Substitutions in a minibinder against a Sel1 repeat protein

The target was a Sel1 repeat protein from Eubacteriales, possibly a single domain of it.

Target sequence: MGLWTKDKILKAIQKKEIAKAVKELEAAYPDPADQEAYLEKTLGQKGTLQFYFDVYLLSPGEEQQTHPSREYLRYLAYWGKIADPRKYIDIAEAYAKYDKDEECYHLALKWGRKALHEGKDNGDRAVDLFLNLDADIEDMYEDDFFE

Starting binder sequence: STQEEFVDIILQMAAIGKQAKKHGVKHETLREMFRIMMATANADATDEDILDKARRIAELQRQQGLTEEEIETITGDVIALLIRAREVAQRARQ

Predicted starting complex, target first:
């Protein structure tokens, strides 16, 4: 893994050759944690978030899909890691797009509760979220152990 | 804390909405019920205000075809929640 390999990754990103950038990134850094560390060092947090979104956009998407792509989940997980609390409701709504997927259903509720605790809004969007999820009362109060 | 109590009040509003939805209340009516509850959940609400708004919510549900038994249960929950919300808001003002 040489200096020119890292140069290839950055050049591909700068040229918006996202598929090539992913291929080169995975070749240089097989471990996703190392990939993220490189992206953060090279692009900063906002740039890393944008890169994960751009990777998601390469995925074939169908409006009828009941399960999110792996790339979408990586994007949302990173967004949750770096987001300002005022964005927590946006993250909750993004998970709720796949509310028939059990993990996304619970993550939508988790981020909705975080938005109520930290987002300092009057709860309109959170109530709407919980109603749209058709959430059980037990799930609305679920322990956030996996935080 | 007062913040935790406000969060619980919001979650209970959602729970009331889910109960109403289970009985057939449509989403647009649920949003109107929530709007009424939020507007009434303040330190200045009188008992008459709370009762008037609970009756308005009951009428919205009746128009959706809920039974009087279903409406009575939800109405009781709405009144109790709004009284609690007033008490929490009054403490937060101090």
């Amino acid at each position: 893994m040489g200096l020119w390999t890292k140069d290839k990754i950055l050049k591909a990103i700068q040229k918006k050759e996202i598929a090539k950038a992913v291929k080169e990134l995975e070749a240089a850094y097989p471990d996703p944690a190392d990939q993220e560390a490189y992206l953060e060092k090279t692009l900063g947090q906002k740039g890393t978030l944008q890169f994960y979104f751009d990777v998601y956009l390469l995925s074939p998407g169908e409006e009828q899909q009941t399960h999110p792509s792996r790339e979408y989940l990586r994007y949302l997980a990173y967004w949750g890691k770096i987001a300002d609390p005022r964005k927590y409701i946006d993250i909750a709504e993004a998970y709720a797009k796949y509310d028939k997927d059990e993990e996304c259903y619970h993550l939508a509720l988790k981020w909705g509760r975080k938005a109520l605790h930290e987002g300092k809004d009057n709860g309109d969007r959170a109530v709407d979220l919980f109603l749209n999820l058709d959430a059980d009362i037990e799930d609305m109060y679920e322990d956030d152990f996996f935080e | 804390s007062t913040q935790e109590e406000f969060v619980d009040i919001i979650l209970q509003m959602a729970a009331i909405g889910k109960q109403a939805k289970k009985h057939g209340v449509k989403h647009e009516t649920l949003r109107e019920m929530f709007r009424i509850m939020m507007a009434t959940a303040n330190a200045d609400a009188t008992d008459e205000d709370i009762l008037d708004k609970a009756r308005r919510i009951a009428e919205l549900q009746r128009q959706q075809g809920l039974t009087e038994e279903e409406i009575e249960t939800i109405t009781g929950d709405v009144i109790a929640l709004l009284i609690r919300a007033r008490e929490v808001a009054q403490r937060a003002r101090q």

All structures and binding effects described here were predicted by computation, and none was measured in a laboratory.

Round 1. In comparison to the parent sequence, initially the starting binder, the design carrying D8E+I10S showed a large loss of predicted affinity. In the binder's first helix, Asp8 had hydrogen-bonded to and rested against target Tyr141, while Ile10 had lain against target Leu116. The variant could not be placed reliably on the target. A longer acid might have misaligned the hydrogen bond, and serine offered little nonpolar surface, but the two effects were not separated.

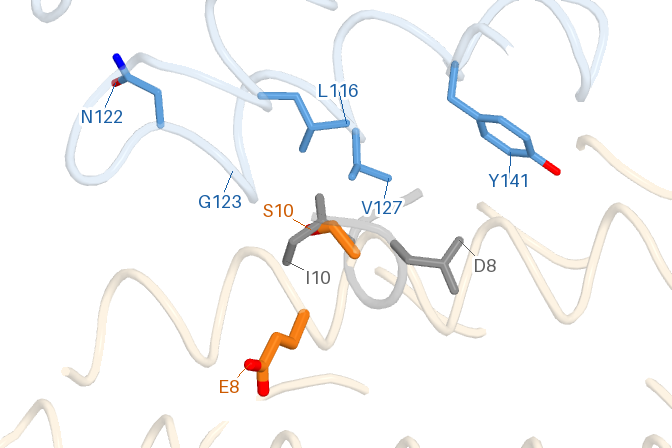
D8E+I10S is shown with target Leu116, Asn122, Gly123, Val127 and Tyr141, with old side chains in gray, new ones in orange and target residues in blue. Each close-up shows one of several predicted models, with close polar atoms joined by dashes; the text counts only contacts that most of the models share.

Round 2. With E28D introduced, the predicted affinity held roughly steady. Neither Glu28, in the binder's second helix, nor its replacement made a lasting contact with the target, so shortening the side chain while keeping its charge probably mattered little. The parent sequence was retained.

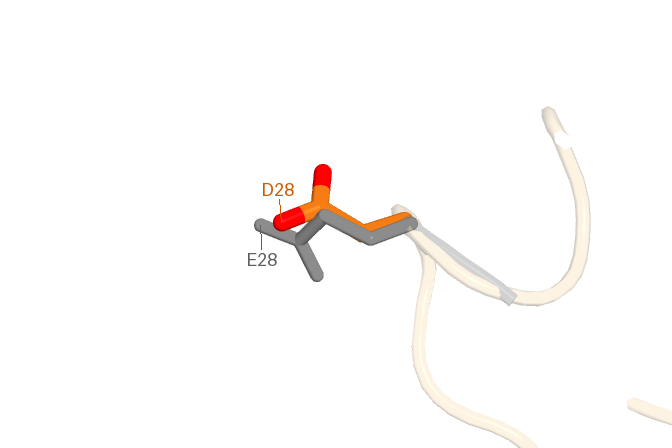
E28D is shown, with no target residue near enough to be drawn.

Round 3. Where V7Q+A14L was made, the computed affinity fell sharply. In the binder's first helix, Val7 had sat against target Leu116 and His117, and Ala14 against target Phe130. No dependable binding mode emerged for the variant. Either the added polarity at position 7 or the added bulk at position 14 could have been responsible.

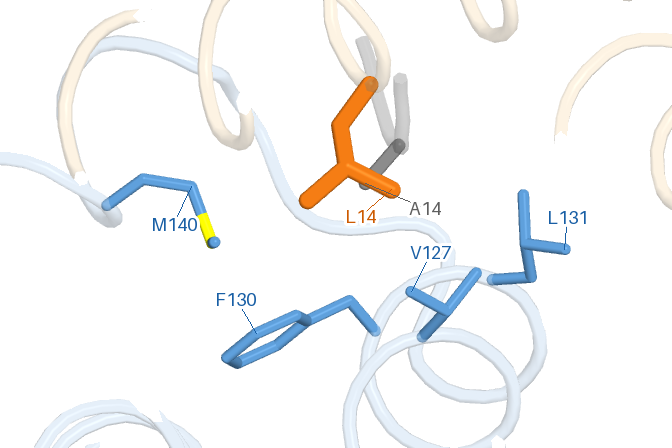
A14L is shown with target Val127, Phe130, Leu131 and Met140.

Round 4. The V7Q variant's predicted affinity, compared with that of the parent sequence, was much lower. Its position on the target was again uncertain. The long, polar glutamine was presumably a poor substitute for the compact binder Val7 against target Leu116 and His117. This substitution alone could account for the preceding result, which left the effect of A14L unknown.

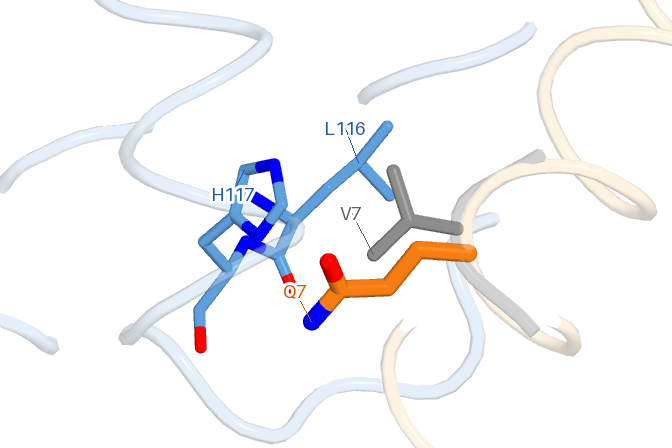
V7Q is shown with target Leu116 and His117, the variant having been laid onto the parent's pose.

Round 5. In the A15E variant, the modelled interaction with the target was weakened. Ala15, in the binder's first helix, had nestled against target Ile137, and the variant yielded no trustworthy complex. Glutamate probably brought too much size and charge to a close, nonpolar contact.

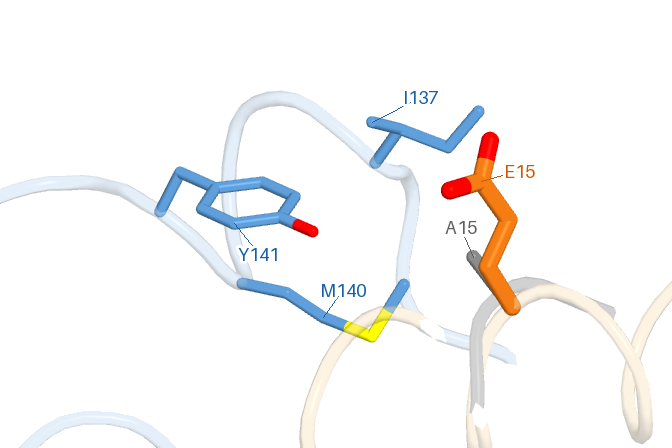
A15E is shown with target Ile137, Met140 and Tyr141.

Round 6. Judged against the parent sequence, the G17S variant's predicted hold on the target was looser. Gly17, in the binder's first helix, had only grazed target Leu131, and the variant's docking was left unresolved. Even a small side chain may have crowded this spot, although so faint a contact did not establish the cause.

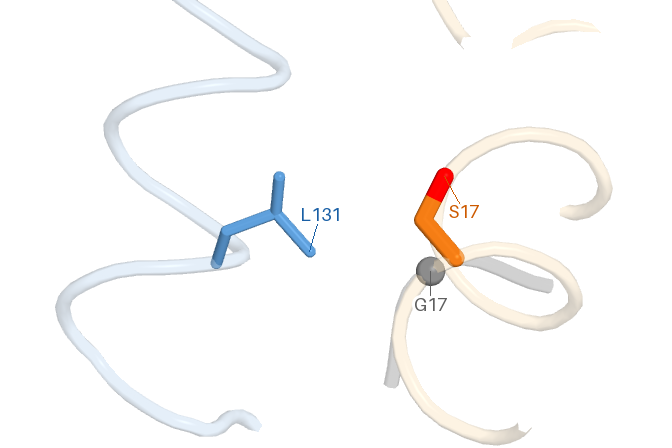
G17S is shown with target Leu131.

Round 7. Relative to the parent sequence, the binder carrying I10G+L30Q showed a large drop in computed affinity. Binder Ile10 had contacted target Leu116, and Leu30, in the second helix, had brushed target Leu131. The variant had no well-defined placement. Both substitutions removed hydrophobic surface, and glycine also tends to destabilize helices, so either might have contributed.

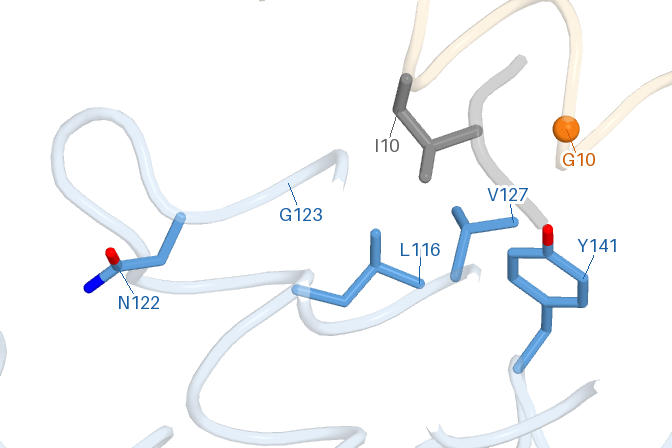
I10G is shown with target Leu116, Asn122, Gly123, Val127 and Tyr141.

Round 8. With Q12L+H27N introduced, the predicted affinity fell steeply. Binder Gln12 had hydrogen-bonded to target Tyr141 from the first helix, and His27 to target Asp128 from the second. No reliable complex was obtained. A leucine side chain cannot form hydrogen bonds, and asparagine may have had too short a reach, but neither was tested alone.

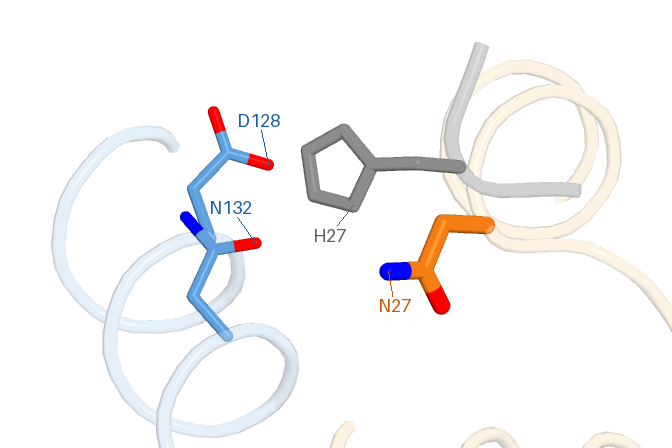
H27N is shown with target Asp128 and Asn132.

Round 9. Where K18R was made, the expected affinity was essentially preserved. Lys18, in the binder's first helix, had engaged a target loop, forming salt bridges with Asp134 and Asp136, hydrogen-bonding to the backbone of Asp134 and Ala135, and leaning on Ala135. Arginine kept all of this except the backbone bond to Asp134. Either long, positive side chain apparently suited this acidic loop, and the parent's lysine was kept.

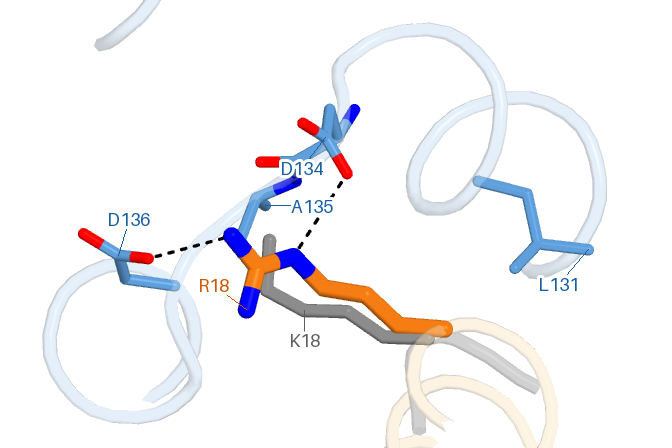
K18R is shown with target Leu131, Asp134, Ala135 and Asp136.

Round 10. The L11F variant's computed affinity, compared with that of the parent sequence, was higher. Leu11, in the binder's first helix, had lain against target Phe130 and Tyr141; phenylalanine kept these contacts and also reached Arg113 and Met140. Binder Ile10 newly met target Gly123 and Phe130, and binder Ala14 met Met140, while binder His27 lost its hydrogen bond to Asp128. The ring may have filled this largely hydrophobic patch more fully in this background. The variant became the parent sequence.

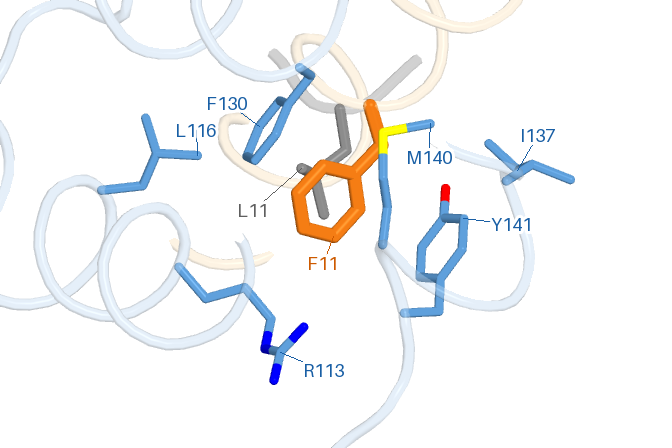
L11F is shown with target Arg113, Leu116, Phe130, Ile137, Met140 and Tyr141.

Round 11. In the E4V+D8N variant, the predicted interaction was greatly weakened. In the binder's first helix, Glu4 had made no persistent target contact, whereas Asp8 had hydrogen-bonded to and rested against target Tyr141. The variant could not be positioned with confidence. Neutral asparagine might have been a poorer partner for the tyrosine, but valine is also less favorable in a helix, and the cause remained open.

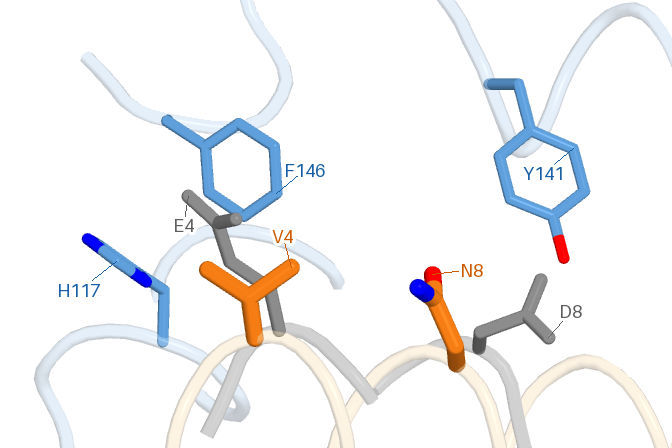
E4V+D8N is shown with target His117, Tyr141 and Phe146.

Round 12. Judged against the parent sequence, the R31M variant's modelled hold on the target was firmer. Arg31, in the binder's second helix, had formed a salt bridge with target Asp128; methionine instead lay along Asp124, Val127 and Asp128. Binder Phe11 gained contact with target Leu116, and hydrogen bonds returned from binder Lys21 to the Leu131 backbone and from binder His27 to Asp128. Binder Ile10 drew away from target Gly123, Val127 and Phe130. A flexible nonpolar chain covering Val127 seemed to be worth more than the ion pair. R31M was carried forward alongside L11F.

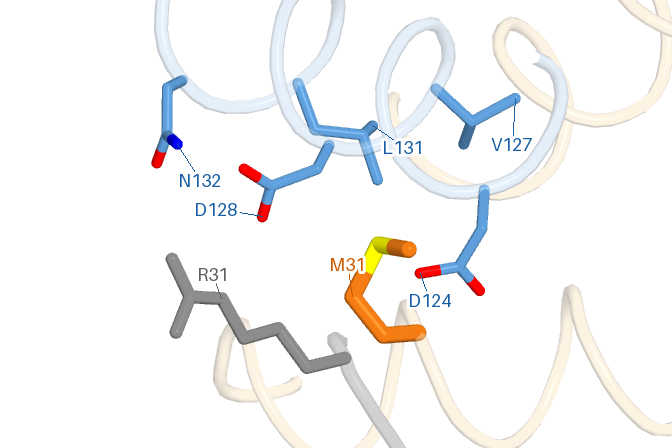
R31M is shown with target Asp124, Val127, Asp128, Leu131 and Asn132.

Round 13. In comparison to the parent sequence, the binder carrying K18Y showed a loss of predicted affinity. Binder Lys18 had made a salt bridge with target Asp136, along with backbone hydrogen bonds and close contacts to Asp134 and Ala135. Tyrosine merely rested against Asp134. Together with the tolerance of arginine, this suggested that the loop favored a positively charged hydrogen-bond donor.

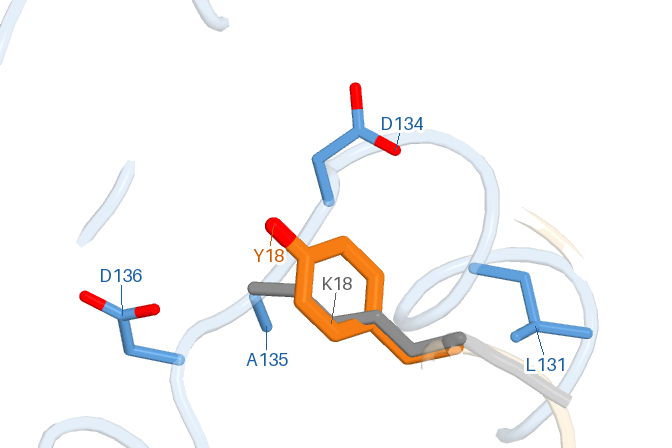
K18Y is shown with target Leu131, Asp134, Ala135 and Asp136.

Round 14. With I10L introduced, the computed affinity stayed about level. Leucine met target Leu116 just as binder Ile10 had, suggesting that nonpolar bulk mattered more here than the branching pattern. The parent's isoleucine was retained.

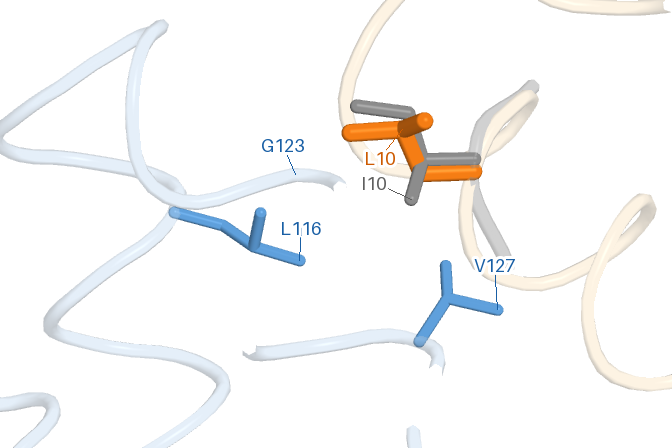
I10L is shown with target Leu116, Gly123 and Val127.

Round 15. Where F11L+R55G was made, the predicted affinity climbed. The restored binder Leu11 kept contact with target Leu116, Phe130 and Tyr141 but gave up the ring's contacts with Arg113 and Met140. Binder Ala15 regained target Ile137, and binder Lys18 regained its salt bridge with Asp134. Position 55, in the third helix, had no stable target contact as either arginine or glycine. Because leucine had been less favorable than phenylalanine in round 10, the gain might have reflected the new Met31 background or an indirect effect of Gly55; the contacts did not settle this. Both substitutions entered the parent sequence.

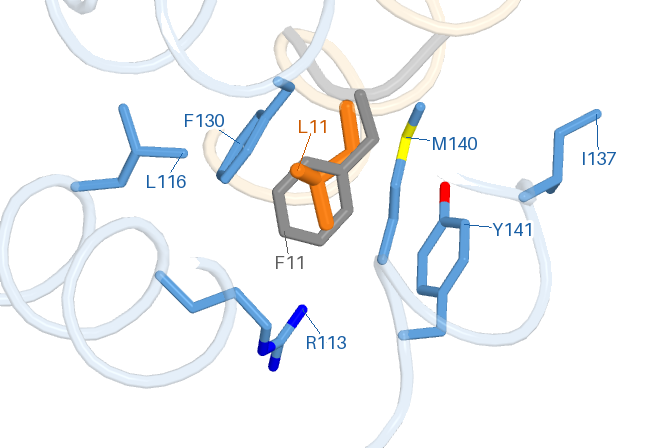
F11L is shown with target Arg113, Leu116, Phe130, Ile137, Met140 and Tyr141.

Round 16. The V7S variant's expected affinity, compared with that of the parent sequence, was lower. Serine still touched target His117 but lost the contact that binder Val7 had made with Leu116. Binder Gln12 also lost its hydrogen bond to target Tyr141, and binder Ala14 its contact with Met140. As both a small and a large polar residue had been unfavorable here, valine's nonpolar surface probably helped seat the first helix.

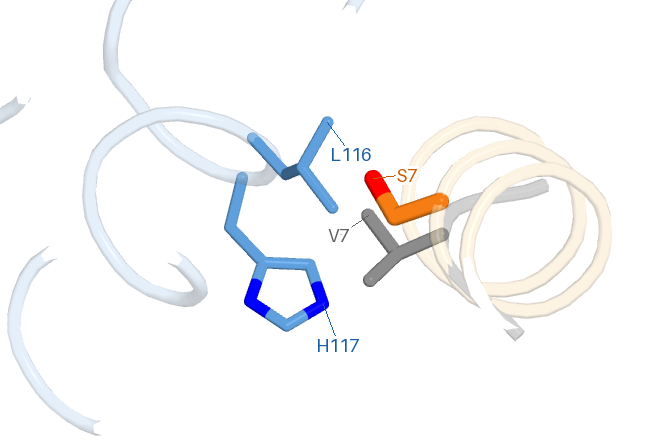
V7S is shown with target Leu116 and His117.

Round 17. In the Q3R+M31F variant, the modelled interaction was severely weakened. Gln3, near the start of the binder's first helix, had hydrogen-bonded to the backbone of target His117, and binder Met31 had lain along Asp124, Val127 and Asp128. No credible arrangement was found for the variant. Arginine may have disrupted the backbone bond, or the rigid ring may not have fitted where methionine could bend.

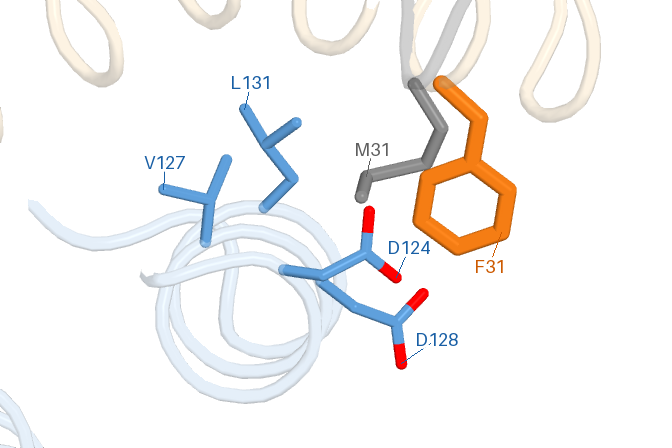
M31F is shown with target Asp124, Val127, Asp128 and Leu131, the variant having been laid onto the parent's pose.

The best design was that of round 15, which differed from the start by R31M+R55G, position 11 having returned to leucine. Its predicted binding was much better than that of the starting binder, and its interface was modelled with confidence.

Final binder sequence: STQEEFVDIILQMAAIGKQAKKHGVKHETLMEMFRIMMATANADATDEDILDKAGRIAELQRQQGLTEEEIETITGDVIALLIRAREVAQRARQ

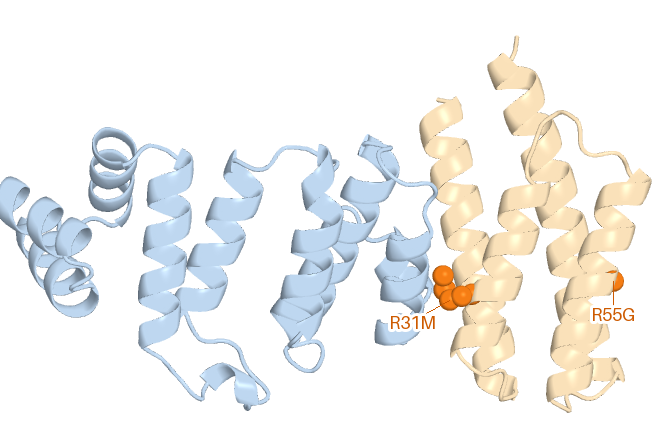
The whole final complex is shown with the target in pale blue, the binder in pale orange and the side chains that differ from the start as orange spheres.

Overall, the predictions favored a nonpolar face on the binder's first helix: valine at position 7 and isoleucine or leucine at 10 against target Leu116, and leucine or phenylalanine at 11, depending on background, against Phe130 and Tyr141. Small residues were retained at 14, 15 and 17, where the helix approached target Phe130, Ile137 and Leu131. Position 18 called for lysine or arginine to meet the target's Asp134 to Asp136 loop, which binder Lys21 also engaged. On the second helix, methionine was preferred to arginine at 31, joining Phe34 over target Val127, while Leu30 met Leu131 and Arg35 paired with Asp124.

The final interface also kept hydrogen bonds from binder Gln3 to the target His117 backbone, from binder Asp8 and Gln12 to Tyr141, and from binder His27 to Asp128 and Asn132. These positions were altered only in paired substitutions, all unfavorable, so their individual importance remained uncertain. The predictions argued most directly against polar residues at binder position 7, glutamate at 15, serine at 17 and replacement of the positive charge at 18 by tyrosine.